# Tuning a nanobody against a Shewanella HPP family protein

The nanobody covered a patch of an HPP family protein from Shewanella where a loop, one face of a helix and part of a strand lie together. This surface offered both hydrophobic side chains and exposed backbone.

Target sequence: MPDHTIQIHEIMTPDPICLHKDATVHDAHALMKQVKHLPIIDDDGRLVGVLSHKKIVSTVIHLLNSYGPGVLQRKEKFIHVHEVMESPITRNPYDPASEVIEYFLQNRLSCMPVVDDDMQVKGIVSASDFLTLCHELMLHITPKVDP

Starting nanobody: QVQLVESGGGSVQAGGSLRLSCAASGNVSSLNTMGWFRQAPGKEREGVAALDLGTGKTYYADSVKGRFTVSLDNAKNTVYLQMNSLKPEDTALYYCAAKPKGIVAPPLAPQAYLYWGQGTQVTVSA

Folding the sequences together gives this model.
């Protein structure tokens, strides 16, 4: 048995796709097919916000209701992600995984950016990362019956 | 808004060379990076080479370093992939792709690329 606490950097998705704060809602909408949460960064690579799938969808619906579908893509290109992003709740790469999963269970968050002391994005940790960890742990705790 | 058209694929014997071209049209000023990806049957799409349109910096997969060269003709908005010393394992469908400004990701990560060409087949026989 390893004698260490599992740390977030061991399970997180490293080097996530990020958007610069001056990128557009159009860019975010297009990436939504690939990723569910987007860290928003400034010119120095520092995390300044997050943009969730839910927030992108609500923004797109708002634009559709205001302008109709014929001009939607054009309007999305004039709205910067910093205008709609949410304040980030973050973790450090060396935080214990147990503290992070407890936070997910106690709150309605399913994803958090992982940043260093300079707010540089190192990864993203999600509920699915914990499902993957749980699966690996269950395979090692429940011995298979040999034929 | 951005359209990519590949050309230059074909069949060649091992050790041969091919040059792929990718012409970009539409709002090309919105792009940060253009890259080349490939997919062999039954395999996942993988990054081959990429070029940062602002800095000119190039990136290559380890499997093609020293053999492939990506370059840009700004006047024609065309990116080239010069493939030398081709091997049978280079056989794949090759795609041109482009990544908009504002998306920050590893240069050979296909998930960050929003615009894709139709693909051009490269076949390298032993």
């Amino acid at each position: 048995m390893p004698d260490h606490t599992i740390q977030i950097h061991e399970i997180m998705t490293p080097d996530p796709i990020c958007l610069h704060k001056d990128a557009t809602v159009h860019d975010a909408h297009a990436l939504m097919k690939q990723v569910k949460h987007l860290p928003i960064i400034d010119d120095d690579g520092r995390l300044v916000g997050v943009l969730s799938h839910k927030k992108i969808v609500s923004t797109v619906i708002h634009l559709l209701n205001s302008y109709g579908p014929g001009v939607l893509q054009r309007k999305e290109k004039f709205i910067h992600v910093h205008e709609v992003m949410e304040s980030p709740i973050t973790r450090n790469p060396y935080d214990p995984a147990s503290e992070v999963i407890e936070y997910f269970l106690q709150n309605r968050l399913s994803c958090m950016p992982v940043v260093d002391d300079d707010m540089q994005v190192k990864g993203i940790v999600s509920a699915s990362d914990f499902l993957t960890l749980c699966h690996e742990l269950m395979l090692h705790i429940t011995p298979k019956v040999d034929p | 808004q951005v359209q990519l058209v590949e050309s230059g694929g074909g069949s060649v014997q091992a050790g041969g060379s091919l040059r792929l071209s990718c012409a970009a049209s539409g709002n090309v000023s919105s792009l940060n990076t253009m890259g080349w990806f490939r997919q062999a049957p039954g395999k996942e799409r993988e990054g081959v080479a990429a070029l940062d349109l602002g800095t000119g910096k190039t990136y290559y997969a380890d499997s093609v370093k020293g053999r492939f060269t990506v370059s840009l003709d700004n006047a024609k908005n065309t990116v080239y992939l010069q493939m030398n010393s081709l091997k049978p394992e280079d056989t794949a469908l090759y795609y041109c792709a482009a990544k908009p400004k504002g998306i920050v990701a590893p240069p050979l990560a296909p998930q960050a690329y929003l615009y894709w060409g139709q693909g051009t087949q490269v076949t390298v026989s032993a």

All structures and changes in binding described here were computed, and none was measured. Numbering is sequential along each chain and follows no antibody scheme.

The starting nanobody made contact mainly through its third binding loop, CDR3. Its G102 and V104 formed backbone hydrogen bonds with target H20 and C18, respectively, while I103, V104, A105, Q111, A112 and L114 rested against the patch. Framework residue Q1 also hydrogen-bonded to target K77. Each variant was made from, and compared with, the best design so far, called the reference. All mutations were in the nanobody.

## 1. I103→Y

With I103→Y in place, the target was predicted to be engaged far worse than by the reference. The isoleucine had nestled against target L19 and L31, between loop and helix. The tyrosine variant could not be placed reliably, suggesting that a large ring with a polar tip fitted this hydrophobic spot poorly.

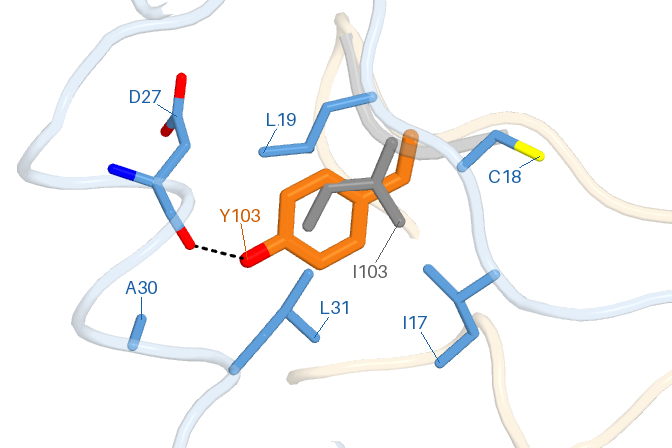
I103→Y, with the old side chain in gray, the new one in orange, and target residues including L19 and L31 in blue. These views use one predicted model apiece and draw its polar contacts as dashes; the description keeps to bonds found in a majority of the models.

## 2. K99→E

Given K99→E, the variant was expected to fall far short of the reference in binding. K99, in CDR3, had no lasting target contact, yet the variant lacked a dependable binding position. The contacts did not explain this, although reversing the charge may have disturbed the loop.

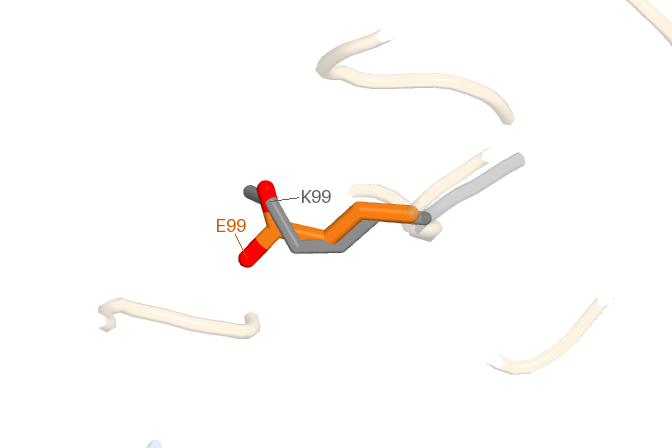
K99→E, with no target residue near enough to draw.

## 3. V104→H

After V104→H, predicted affinity decreased sharply. Valine had leaned on target I41 while its backbone bonded to C18. Histidine gave no convincing complex, perhaps because its polar ring was a poor partner for I41.

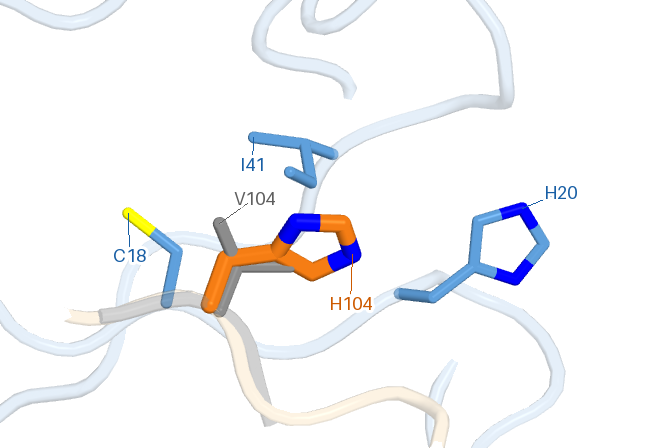
V104→H beside target C18, H20 and I41.

## 4. A105→K

The A105→K variant was modelled as a far weaker binder than the reference. The alanine had sat against target I17, and with lysine the binding arrangement became uncertain. A long, charged side chain probably could not be accommodated there.

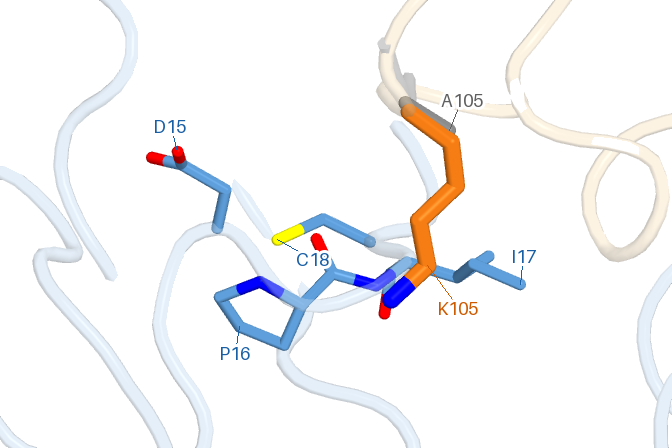
A105→K laid onto the reference pose, near target D15, P16, I17 and C18.

## 5. Q111→M

Under Q111→M, predicted binding was roughly preserved. Methionine kept glutamine's contact with Q34 on the target helix and also reached target I17. The added hydrophobic contact brought no evident benefit, so the starting design remained the reference.

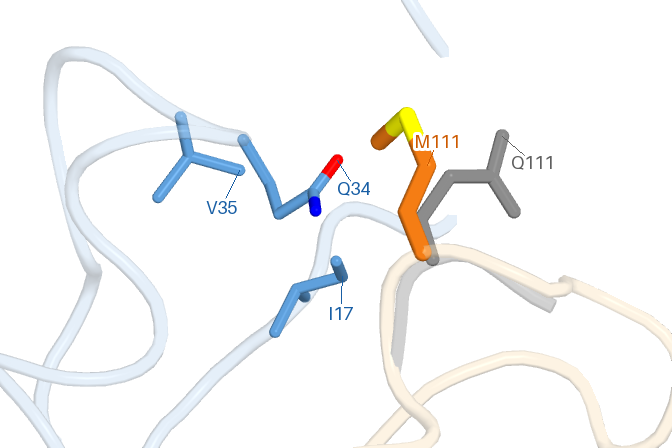
Q111→M with target I17, Q34 and V35.

## 6. V104→I and Q111→K

With V104→I and Q111→K in place, the target was predicted to be engaged better than by the reference. Isoleucine retained the backbone bond to target C18 and the contact with I41, and now also fitted against C18, L19 and H20. Lysine met target Q34, as glutamine had.

Isoleucine's extra carbon plausibly filled space along the target loop, but neither mutation was tested alone, so neither could take the credit. Both were carried forward in the new reference.

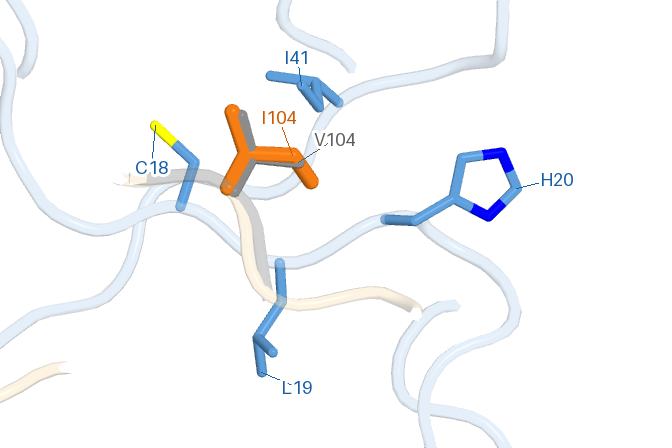
V104→I among target C18, L19, H20 and I41.

## 7. I103→W and K111→T

Given I103→W and K111→T, the variant was expected to bind much less well than the reference. I103 had touched target L19 and L31, and K111 had touched Q34, but the new residues could not be located with confidence. Crowding by tryptophan would echo the tyrosine result, though threonine may have contributed.

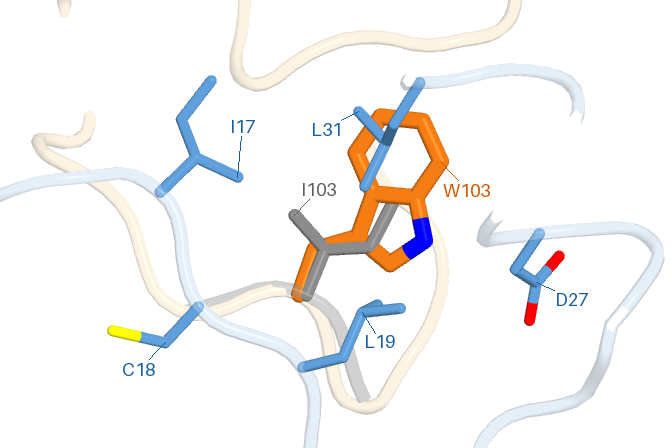
I103→W laid onto the reference pose, near target L19, D27 and L31.

## 8. I103→F and L114→F

Following I103→F and L114→F, computed affinity dropped steeply. Both original residues had met target L31, with I103 also reaching L19 and L114 reaching A30. No trustworthy complex emerged. Phenylalanine is also hydrophobic, so size or shape was the likelier problem, at either position or both.

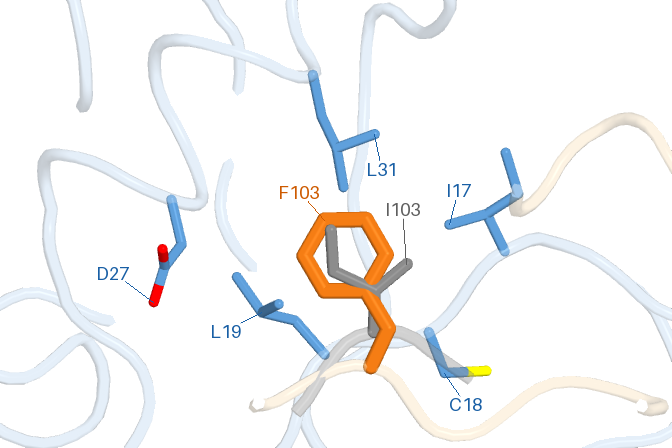
I103→F near target L19, D27 and L31.

## 9. I104→Y

The I104→Y variant was predicted to be a weaker binder than the reference. Tyrosine preserved the backbone bond to target C18 and the contacts with C18, H20 and I41, but lost L19. A flat ring may have followed the loop less closely than branched isoleucine.

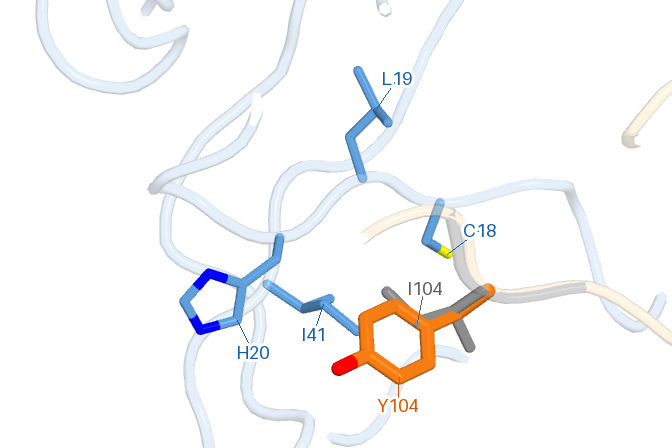
I104→Y beside target C18, L19, H20 and I41.

## 10. I104→A

Under I104→A, modelled binding was severely impaired. Where isoleucine had spanned target C18, L19, H20 and I41, alanine left the nanobody without a clear placement. Alanine has the same backbone hydrogen-bonding groups, so the position evidently needed side-chain bulk as well.

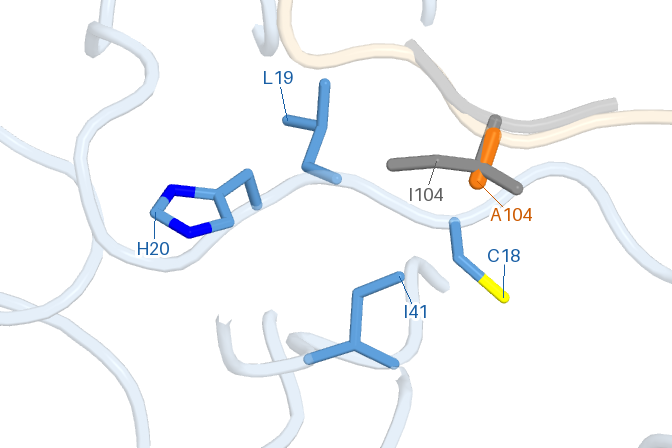
I104→A with target C18, L19, H20 and I41.

## 11. K99→L and I104→Y

With K99→L and I104→Y in place, predicted engagement of the target was far worse than for the reference. K99 had made no steady contact, I104 had lain along the target loop, and the variant's contacts were too uncertain to read. Tyrosine alone had cost less, which implied that replacing K99 did further, indirect harm.

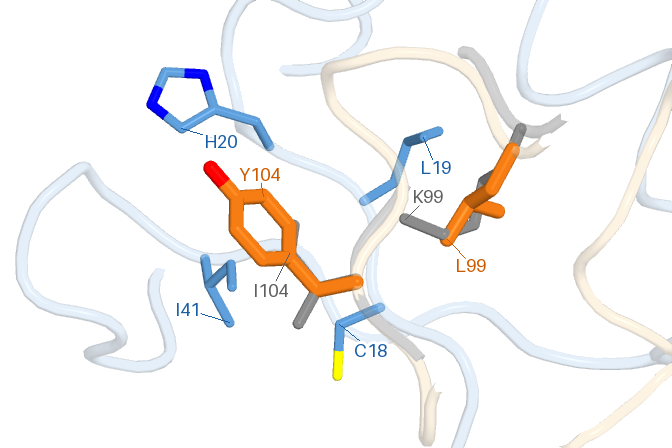
I104→Y and K99→L, with target C18, L19, H20 and I41.

## 12. A112→L

Given A112→L, the variant was expected to trail the reference in binding by a wide margin. Like A105, this CDR3 alanine had rested on target I17, and enlarging it gave no reliable fit. Since leucine adds no charge, lack of room was the simplest interpretation.

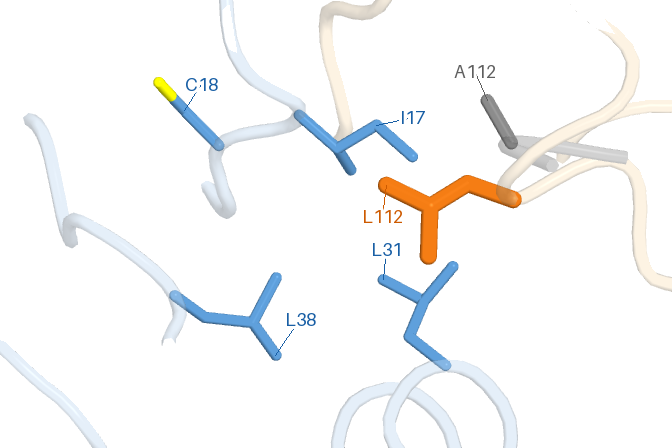
A112→L laid onto the reference pose, near target I17, C18, L31 and L38.

## 13. I104→F

After I104→F, predicted affinity decreased. Like tyrosine, phenylalanine held the backbone bond and the contacts with target C18, H20 and I41 while giving up L19. This pointed to the ring itself, more than tyrosine's hydroxyl, as the drawback.

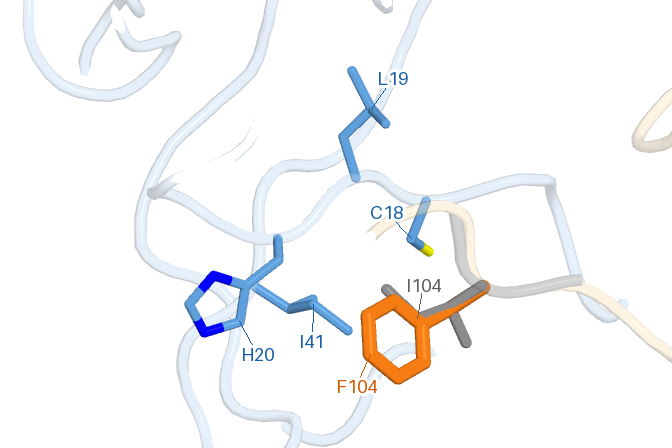
I104→F beside target C18, L19, H20 and I41.

## 14. D52→N and K99→L

The variant carrying D52→N and K99→L was computed to be a weaker binder than the reference. Neither position 52, in CDR2, nor position 99 touched the target consistently before or after, so the contacts offered no explanation. One or both charges may have helped to shape the nanobody's loops.

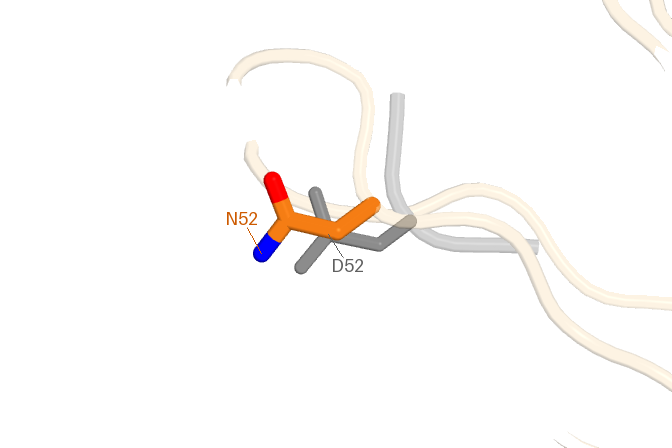
D52→N, with no target residue close enough to show.

## 15. G102→V

Under G102→V, predicted binding was improved. Glycine had supplied only a backbone hydrogen bond to target H20. Valine kept it and laid its side chain against target H20, A23 and D27, although neighbouring nanobody residue I103 lost touch with target L19.

The newly covered surface apparently outweighed that loss, and valine's more restricted backbone may also have steadied CDR3. This variant became the reference.

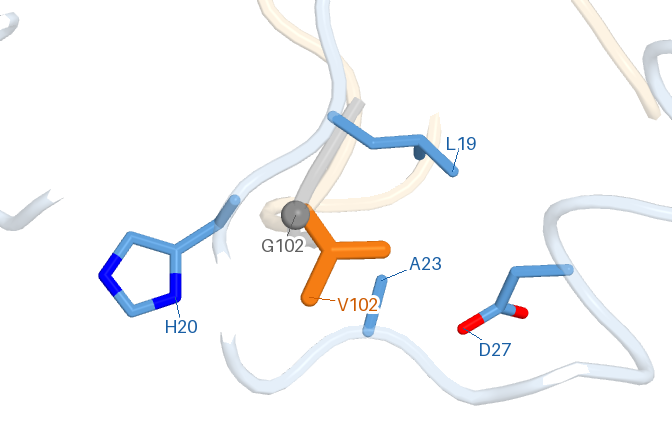
G102→V among target L19, H20, A23 and D27.

## 16. A105→R and L114→G

With A105→R and L114→G in place, the target was predicted to be engaged far more poorly than by the reference. A105 had met target I17, and L114 had covered target A30 and L31. The variant had no well-defined placement. Arginine may have crowded the loop, and glycine removed a hydrophobic side chain, but their effects could not be separated.

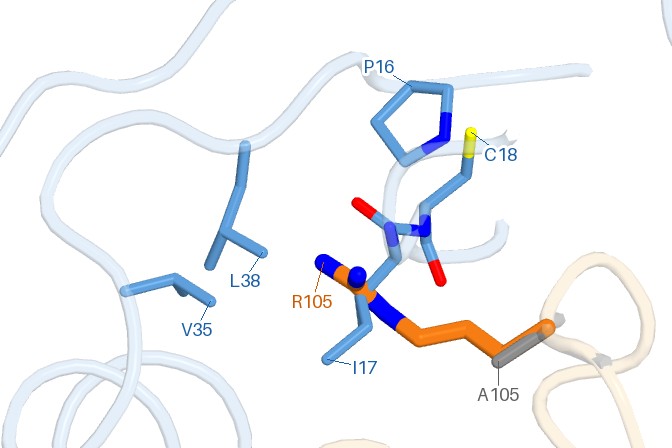
A105→R laid onto the reference pose, near target P16, I17 and C18.

## 17. A109→N

Given A109→N, the variant was expected to surpass the reference in binding. This CDR3 alanine had no regular target contact, and asparagine only grazed target I17. So faint a contact hardly explained the gain, which may have come from an effect on loop conformation. The mutation was kept.

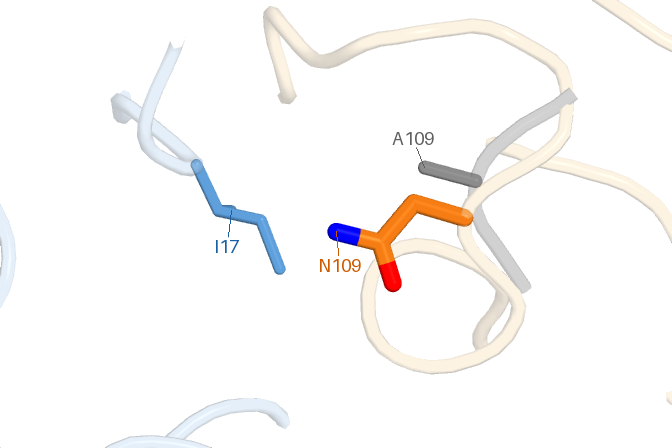
A109→N near target I17.

## What this target wants from a binder

The best design overall was variant 17, which combined G102→V, V104→I, A109→N and Q111→K. It was predicted to bind far better than the starting nanobody, and its interface was modelled with moderate confidence.

Final nanobody: QVQLVESGGGSVQAGGSLRLSCAASGNVSSLNTMGWFRQAPGKEREGVAALDLGTGKTYYADSVKGRFTVSLDNAKNTVYLQMNSLKPEDTALYYCAAKPKVIIAPPLNPKAYLYWGQGTQVTVSA

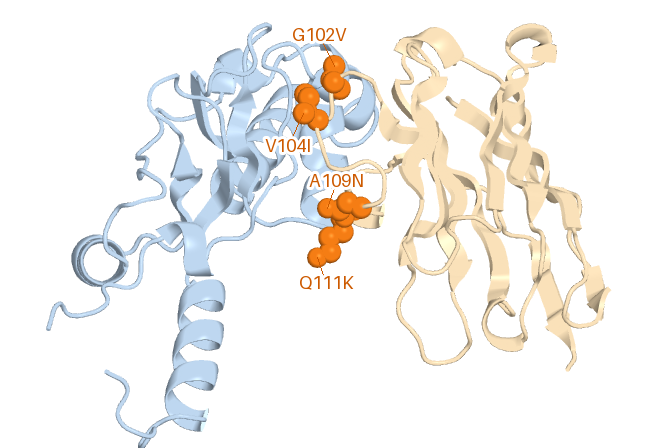
The whole final complex, with the target in pale blue, the nanobody in pale orange and side chains that differ from the start as orange spheres.

The predictions favored a CDR3 that paired its backbone with the target loop and surrounded those bonds with branched aliphatic side chains. In the final model, nanobody V102 bonded to target H20 and contacted H20, A23 and D27. Nanobody I104 bonded to target C18 and lay against H20 and I41. On the target helix, L31 met nanobody I103 and L114, with the latter also covering A30.

Alanine was favored at nanobody positions 105 and 112, both against target I17, while nanobody P106 rested on target D15. Position 111, facing target Q34, appeared tolerant of glutamine, methionine or lysine. The predictions also favored asparagine at 109 and keeping lysine at 99, for reasons the contacts left open.

They argued against aromatic rings at 103, rings or alanine at 104, long positive side chains at 105 and leucine at 112. Keeping L114 and D52 looked prudent, although each was changed only alongside another mutation.